# Substitutions in a nanobody directed at a bacterial DinB family protein

An aspartate projects from a helix of the target, a bacterial DinB family protein, and accepts hydrogen bonds from both the CDR3 loop and the framework of a designed nanobody. Beside it lies a largely helical surface of alanines and leucines, bordered by charged residues. All structures and binding effects described here are computed rather than measured, and may be mistaken.

Target sequence: MTRPAEVWLRGPIDGIHPLLQPAAHAILQVGEDVLPIVSDLTPDLLWARPAGAAAIGFHLLHLPGSLDRLLTYSRGAALTPEQLNELAAERTAHEDRPELSRLLARFATGIAASLDYIRSVSEASLLIPREVGRKRLPSTTLGLIFHAAEHSSRHAGQIVTLNIVVRPD

Starting nanobody sequence: QVQLVESGGGLVQAGGSLRLSCAASGSVKNSLMQGWYRQAPGKQRELVAAIVLKRMTVYADSVKGRFTLSRDNAKNTVYLQMNSLKPEDTAVYYCNVLAYSSYWGQGTQVTVSS

Structure prediction before any mutation:
């Protein structure tokens, strides 16, 4: 049996504007690449920091957290106190060591919520100026959605590599 | 394509029980997550319970010990058994499947009276 085609080769996702399909395809691919390979990690493997690199557990928390925050900016909204608390919790994740099941649920939920939001985005909003972060750096709705997808793919790649590195032969 | 049909909602007194069902009419063999979310008026939609990769079940802290998620593979159906219901469980409950896309049911109302 051959592996299924990568998401970008499966045609458009229903209800998502054609200009947003690349971002949506990448976000769904992140879910498909990551969830199966990390689903049986022990706490020691999940939180290992080979060569001082960030642990898989950090990436599993940061990836959906950054999706949520970047897509919030793409709506023209500021982060809530709850979102800021979640950002702070990412920085202490290696100490708190949340359970894999909680990380996986949050990760999968983040993917689903991102796709739902992207489906709601209209063509008219794509080039609306948006501000990023507390410094209010300039972007657009489209730029932020693309960066959310691209950023997620970078973390997914780190997870895939770390998963190989931390596992015994 | 996946179509989700929810059933089992209704009005119940506090302390009572309800069983929600979500029947899928398409392939869910490649699902990343199947589960239930809820949304109370004026609140954001929140995760209640989900099966991740068909093997790991997770629950919101507010429902642990009271709600049980299960699957019947032969019927392609996911169940949420809700026991010891409280007025704060009042919400519209939505079935979700994350697979090749994100699919949602129409929602079923659960109302818990004191």

Residues are numbered sequentially along each chain, without an antibody numbering scheme. In the starting model, binder L32 in CDR1 and L53 in CDR2 meet the target helix around L35, while binder M33, M56, V58 and L98 lie along the helix carrying target S101 to A112. The aspartate, target D116, pairs with binder S102 and W104. Each mutant is made from, and compared with, the working design, meaning the best design up to that point.

## CDR3 and CDR1 against the target helices

Predicted binding affinity following S101M turns out lower. The CDR3 serine hydrogen-bonds to target R119, whereas methionine gives up that bond and rests against target I13. New contacts appear elsewhere, including a salt bridge from binder R45 to target D116, but they apparently do not compensate for removing a polar partner from the arginine. Serine is retained.

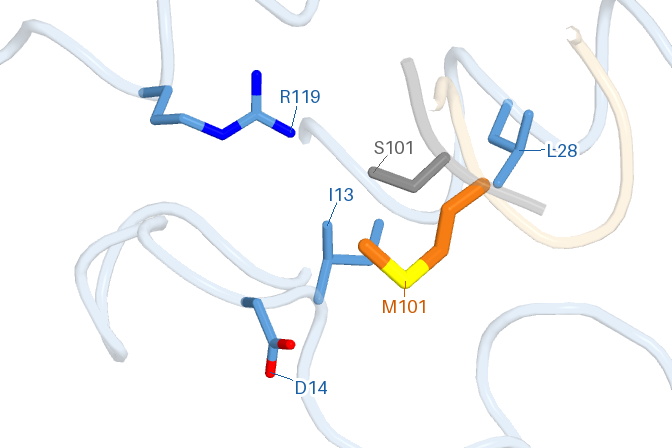
Close-up of S101M, with the old side chain in gray, the new one in orange, and target I13, D14, L28 and R119 in blue. Here and below, any dashes link polar atoms that lie close in one sampled model; only those that persist from model to model count as bonds in the text.

The computed effect of S102R on binding is strongly negative. This neighboring CDR3 serine hydrogen-bonds to target D116. Arginine could in principle form a salt bridge there, but the mutant cannot be placed reliably on the target. Its long side chain may not fit so close to the helix, and the substitution is discarded.

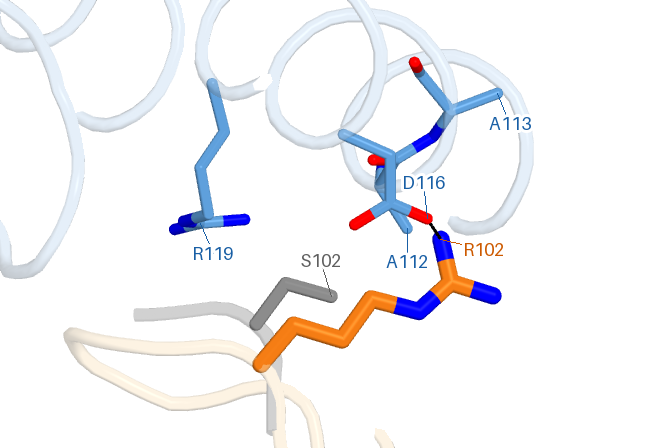
Binder substitution S102R with target A112, A113, D116 and R119.

Engineered into the working design, M33S is predicted to loosen binding greatly. The CDR1 methionine lies against target A108, whose small side chain leaves room for a larger nonpolar partner. With serine, no dependable model of the complex emerges, plausibly because a short polar group leaves that surface uncovered. Methionine stays.

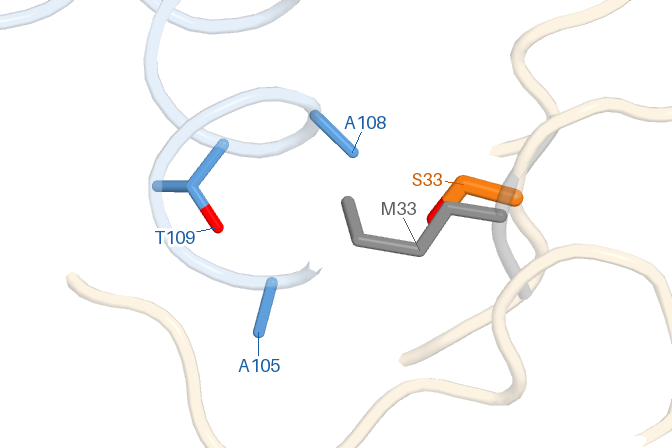
Binder substitution M33S beside target A105, A108 and T109.

The S102N form of the binder is expected to grip the target far more tightly. Asparagine preserves the hydrogen bond that serine makes to target D116, and also reaches target A112, packing against it and bonding to its backbone. A modestly longer, neutral hydrogen-bond donor thus seems to suit a space that arginine does not. Nearby, binder M33 and L47 take over from Y37 in contacting target T109, so the gain may not be wholly local. S102N enters the working design.

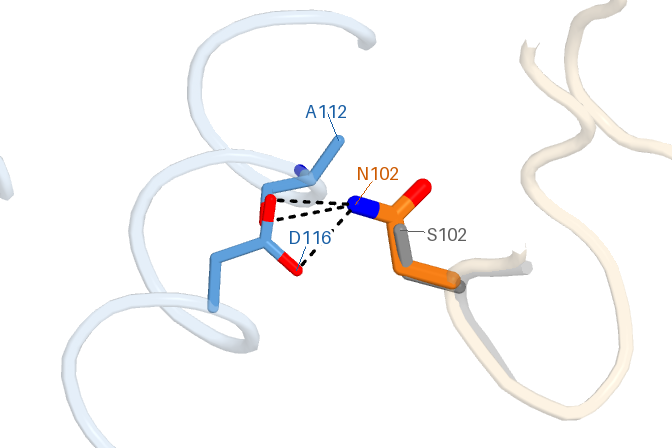
Binder substitution S102N with target A112 and D116.

The predicted outcome of A99L is a large loss of binding. This CDR3 alanine only grazes target L28, and the leucine mutant has no trustworthy bound arrangement. The contacts offer little explanation, although the added bulk might disturb the shape of the loop. Alanine is kept.

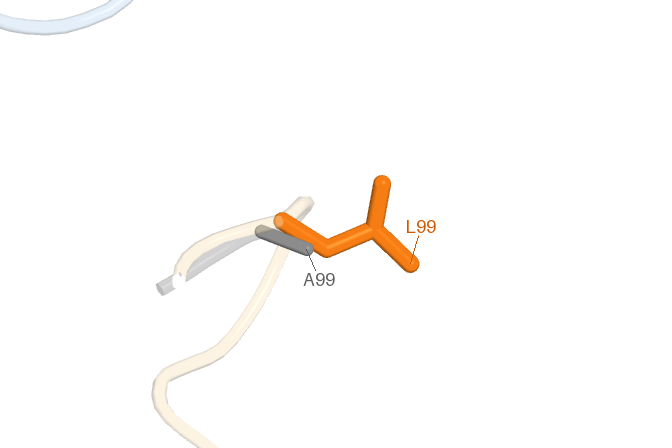
Close-up of binder substitution A99L.

The L32T variant binds the target much worse in the prediction. The CDR1 leucine spans target G31, E32 and L35, where the glycine leaves the helix surface open to a nonpolar side chain. Threonine is shorter and more polar, and probably covers this patch poorly, though its placement is too uncertain to assign contacts. The working design keeps leucine.

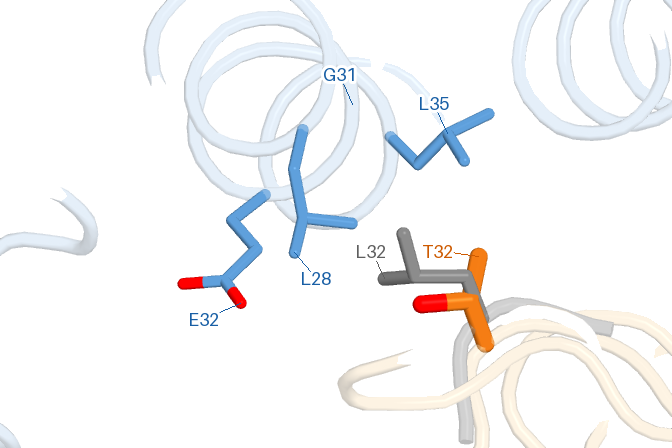
Binder substitution L32T with target L28, G31, E32 and L35.

## CDR2 near target L35 and R102

Modelled affinity following L53I turns out higher. Isoleucine maintains the contacts of this CDR2 leucine with target L35 and P36 and adds target S39. Since the side chains are isomers, the benefit probably reflects shape, with the earlier branch fitting this turn of helix better. In CDR3, binder N102 loses its bond to the target A112 backbone and settles against D116, suggesting that the backbone bond is dispensable. L53I is carried forward alongside S102N.

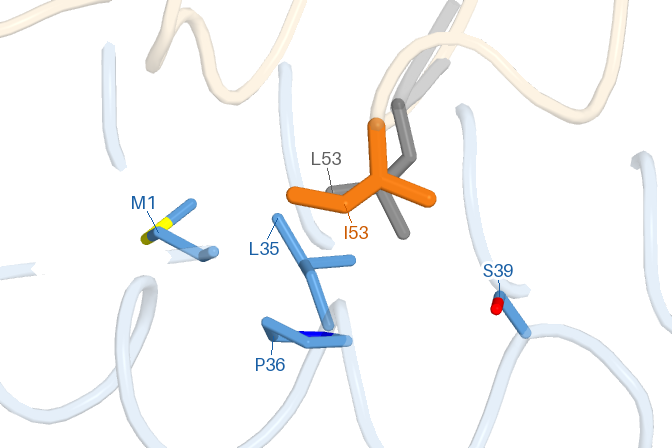
Binder substitution L53I with target M1, L35, P36 and S39.

The effect of V58D on predicted binding is positive. The CDR2 valine touches target S101 and A105. Aspartate keeps these contacts, hydrogen-bonds to target S101, and both packs against and forms a salt bridge with target R102. In addition, the backbone of binder Y59 bonds to that arginine, and binder V52 meets target L35 and A108. A side chain that engages R102 appears to suit this polar edge, although this mutant alone cannot separate charge from packing. The working design becomes L53I/V58D/S102N.

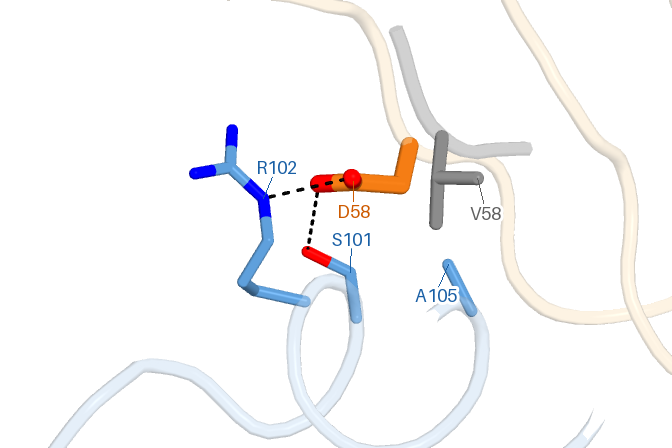
Binder substitution V58D with target S101, R102 and A105.

Introduced into the working design, D58Y is predicted to preserve binding. Tyrosine still lies against target S101, R102 and A105, but the aspartate's hydrogen bond and salt bridge disappear, as does the backbone bond from binder Y59. Elsewhere, binder K64 pairs with target E99 and binder Y100 bonds to target H25. These gains and the broad aromatic ring may offset the losses, so a negative charge seems optional here. With no clear advantage to tyrosine, aspartate remains.

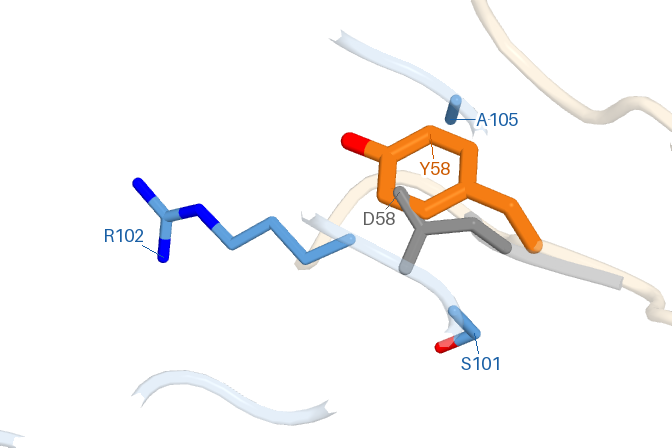
Binder substitution D58Y beside target S101, R102 and A105.

## The CDR1 and CDR2 contact surface

The L32I form of the binder is modelled to grip the target about as tightly. Where leucine sits against target G31, E32 and L35, isoleucine makes only glancing contact with target L28, L35 and A108. The sparser contacts do not explain the neutral result, but retaining the same nonpolar volume may be enough. The substitution is not adopted.

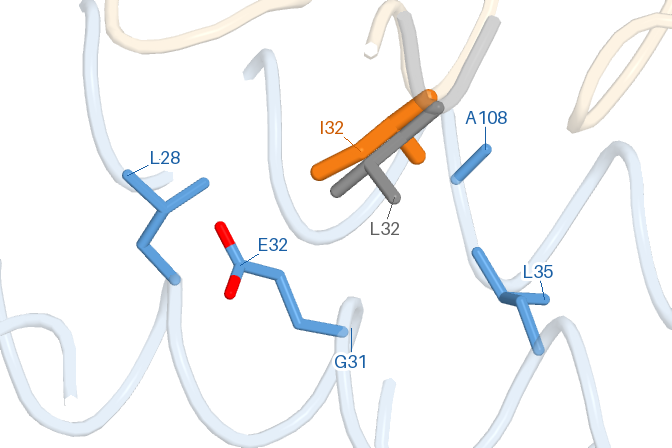
Binder substitution L32I with target L28, G31, E32, L35 and A108.

The computed outcome of L32V is a severe loss of binding. Of leucine's partners, valine retains only target L35. Binder M33 also loses its hold on target A108 and T109, and binder L47 separates from T109. Valine is just one carbon smaller than isoleucine and is likewise branched near the backbone, which points to insufficient bulk, with consequences that reach the adjacent helix. Leucine stays.

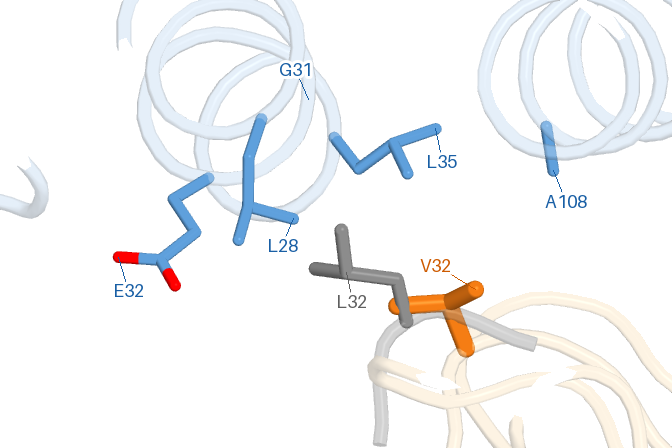
Binder substitution L32V with target L28, G31, E32, L35 and A108.

The D58H variant is predicted to bind the target about as well. Like tyrosine, histidine contacts target S101, R102 and A105 without the aspartate's polar bonds. Again the binder Y59 backbone bond is lost, while binder K64 and Y100 engage target E99 and H25, respectively. Aspartate, tyrosine and histidine all pack against target R102 and valine does not, so this contact may be their shared advantage. The working design keeps aspartate.

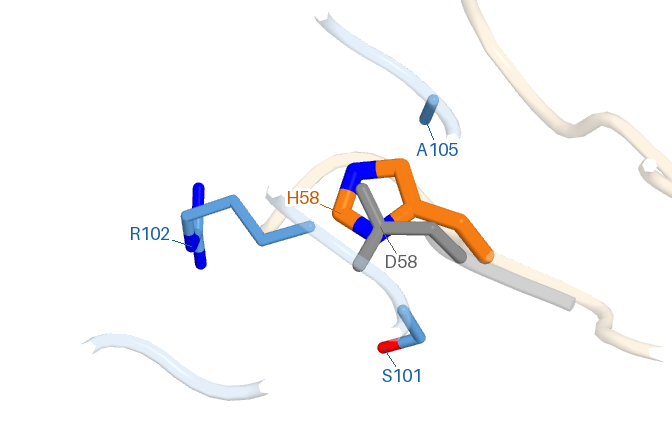
Binder substitution D58H with target S101, R102 and A105.

Computed affinity following L32F turns out much lower. Phenylalanine retains all of leucine's partners and adds target L28, yet binder M33 and L47 lose target T109, and binder V52 shifts from target L35 to A105. The rigid ring may prop the surfaces apart, gaining local contact at the expense of the surrounding fit. It is not carried forward.

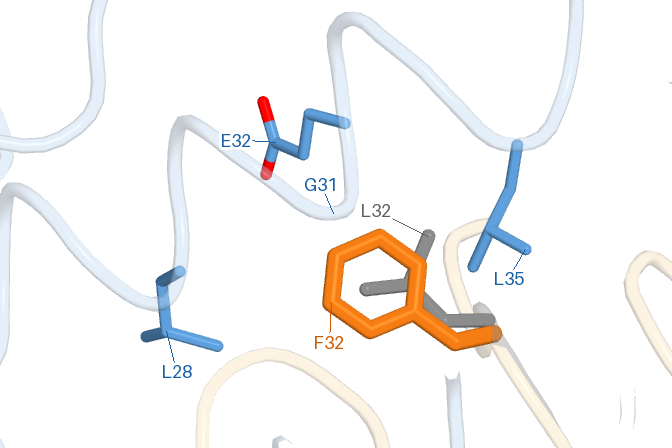
Binder substitution L32F with target L28, G31, E32 and L35.

The predicted effect of T57A on binding is neutral. Threonine and alanine at this CDR2 position each merely brush target S101. The threonine hydroxyl and methyl groups therefore seem to contribute little, even though the binder residues on either side belong to the interface. Threonine is left in place.

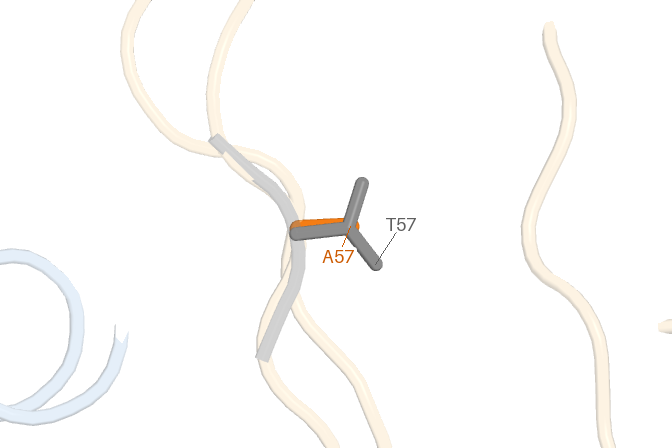
Close-up of binder substitution T57A.

Built into the working design, V52I is expected to preserve binding. This CDR2 valine bridges the helices through target L35, L104 and A108. Isoleucine holds L35 and L104 and exchanges A108 for A105, apparently an even trade between similar nonpolar surfaces. Valine is retained.

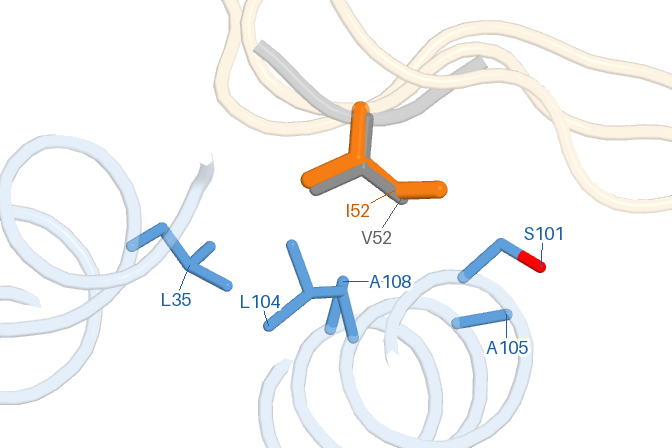
Binder substitution V52I with target L35, S101, L104, A105 and A108.

The L32M form of the binder grips the target about as tightly in the model. Methionine keeps leucine's contacts with target G31 and L35 and reaches L28 in place of E32, while binder Y100 gains a hydrogen bond to target H25. A flexible nonpolar chain of similar volume can presumably fill the space without displacing its neighbors. The working design is unchanged.

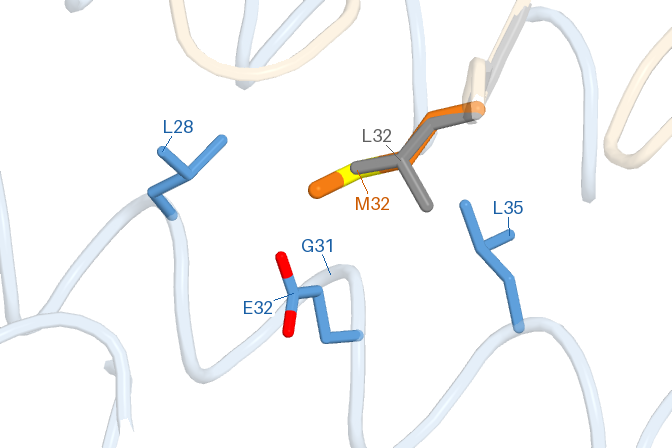
Binder substitution L32M with target L28, G31, E32 and L35.

The expected outcome of L32P is a large loss of binding. Leucine's fit against target G31, E32 and L35 gives way to a complex that cannot be modelled with confidence. Proline has less reach and constrains the backbone, and either property could impair CDR1. The substitution is discarded.

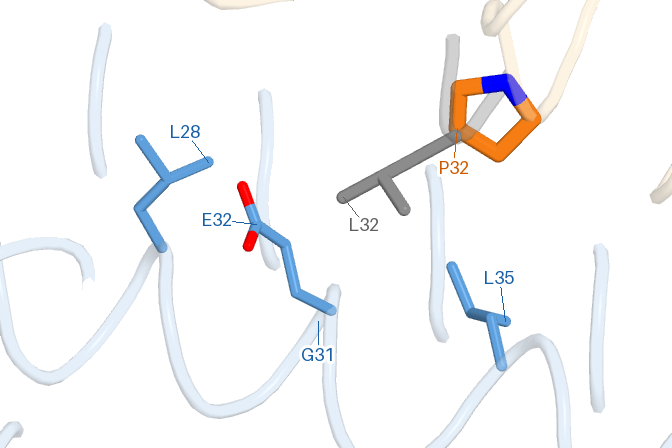
Binder substitution L32P with target L28, G31, E32 and L35.

## The whole interface

The best design overall is L53I/V58D/S102N. It is predicted to bind far better than the starting nanobody, and its interface is modelled with confidence.

Final nanobody sequence: QVQLVESGGGLVQAGGSLRLSCAASGSVKNSLMQGWYRQAPGKQRELVAAIVIKRMTDYADSVKGRFTLSRDNAKNTVYLQMNSLKPEDTAVYYCNVLAYSNYWGQGTQVTVSS

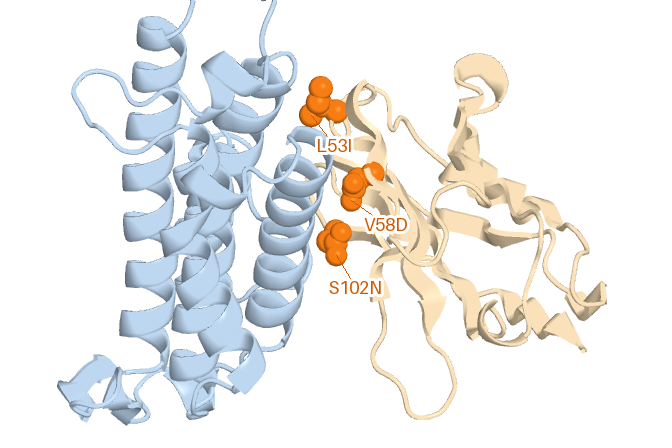
The whole final complex, with the target in pale blue, the binder in pale orange, and side chains that differ from the start as orange spheres.

The predictions favor a closely fitted nonpolar center over target L35, L104 and A108. Binder position 32 needs a hydrophobic side chain of about leucine's size, with isoleucine and methionine as alternatives. Methionine is preferred to serine at 33, valine or isoleucine serves at 52, and isoleucine is preferred to leucine at 53. Binder L47, M56, L98 and Y100 extend the modelled packing, although their preferences are untested.

Around this center, the predictions favor polar partners of suitable length. In the binder, these are serine at 101 for target R119, asparagine at 102 alongside W104 for target D116, and aspartate, tyrosine or histidine at 58 against target R102. The binder substitutions to avoid are methionine at 101, arginine at 102, leucine at 99, serine at 33, and threonine, valine, proline or phenylalanine at 32. On this surface, complementary charge or extra local contact seems to help only when the side chain also fits.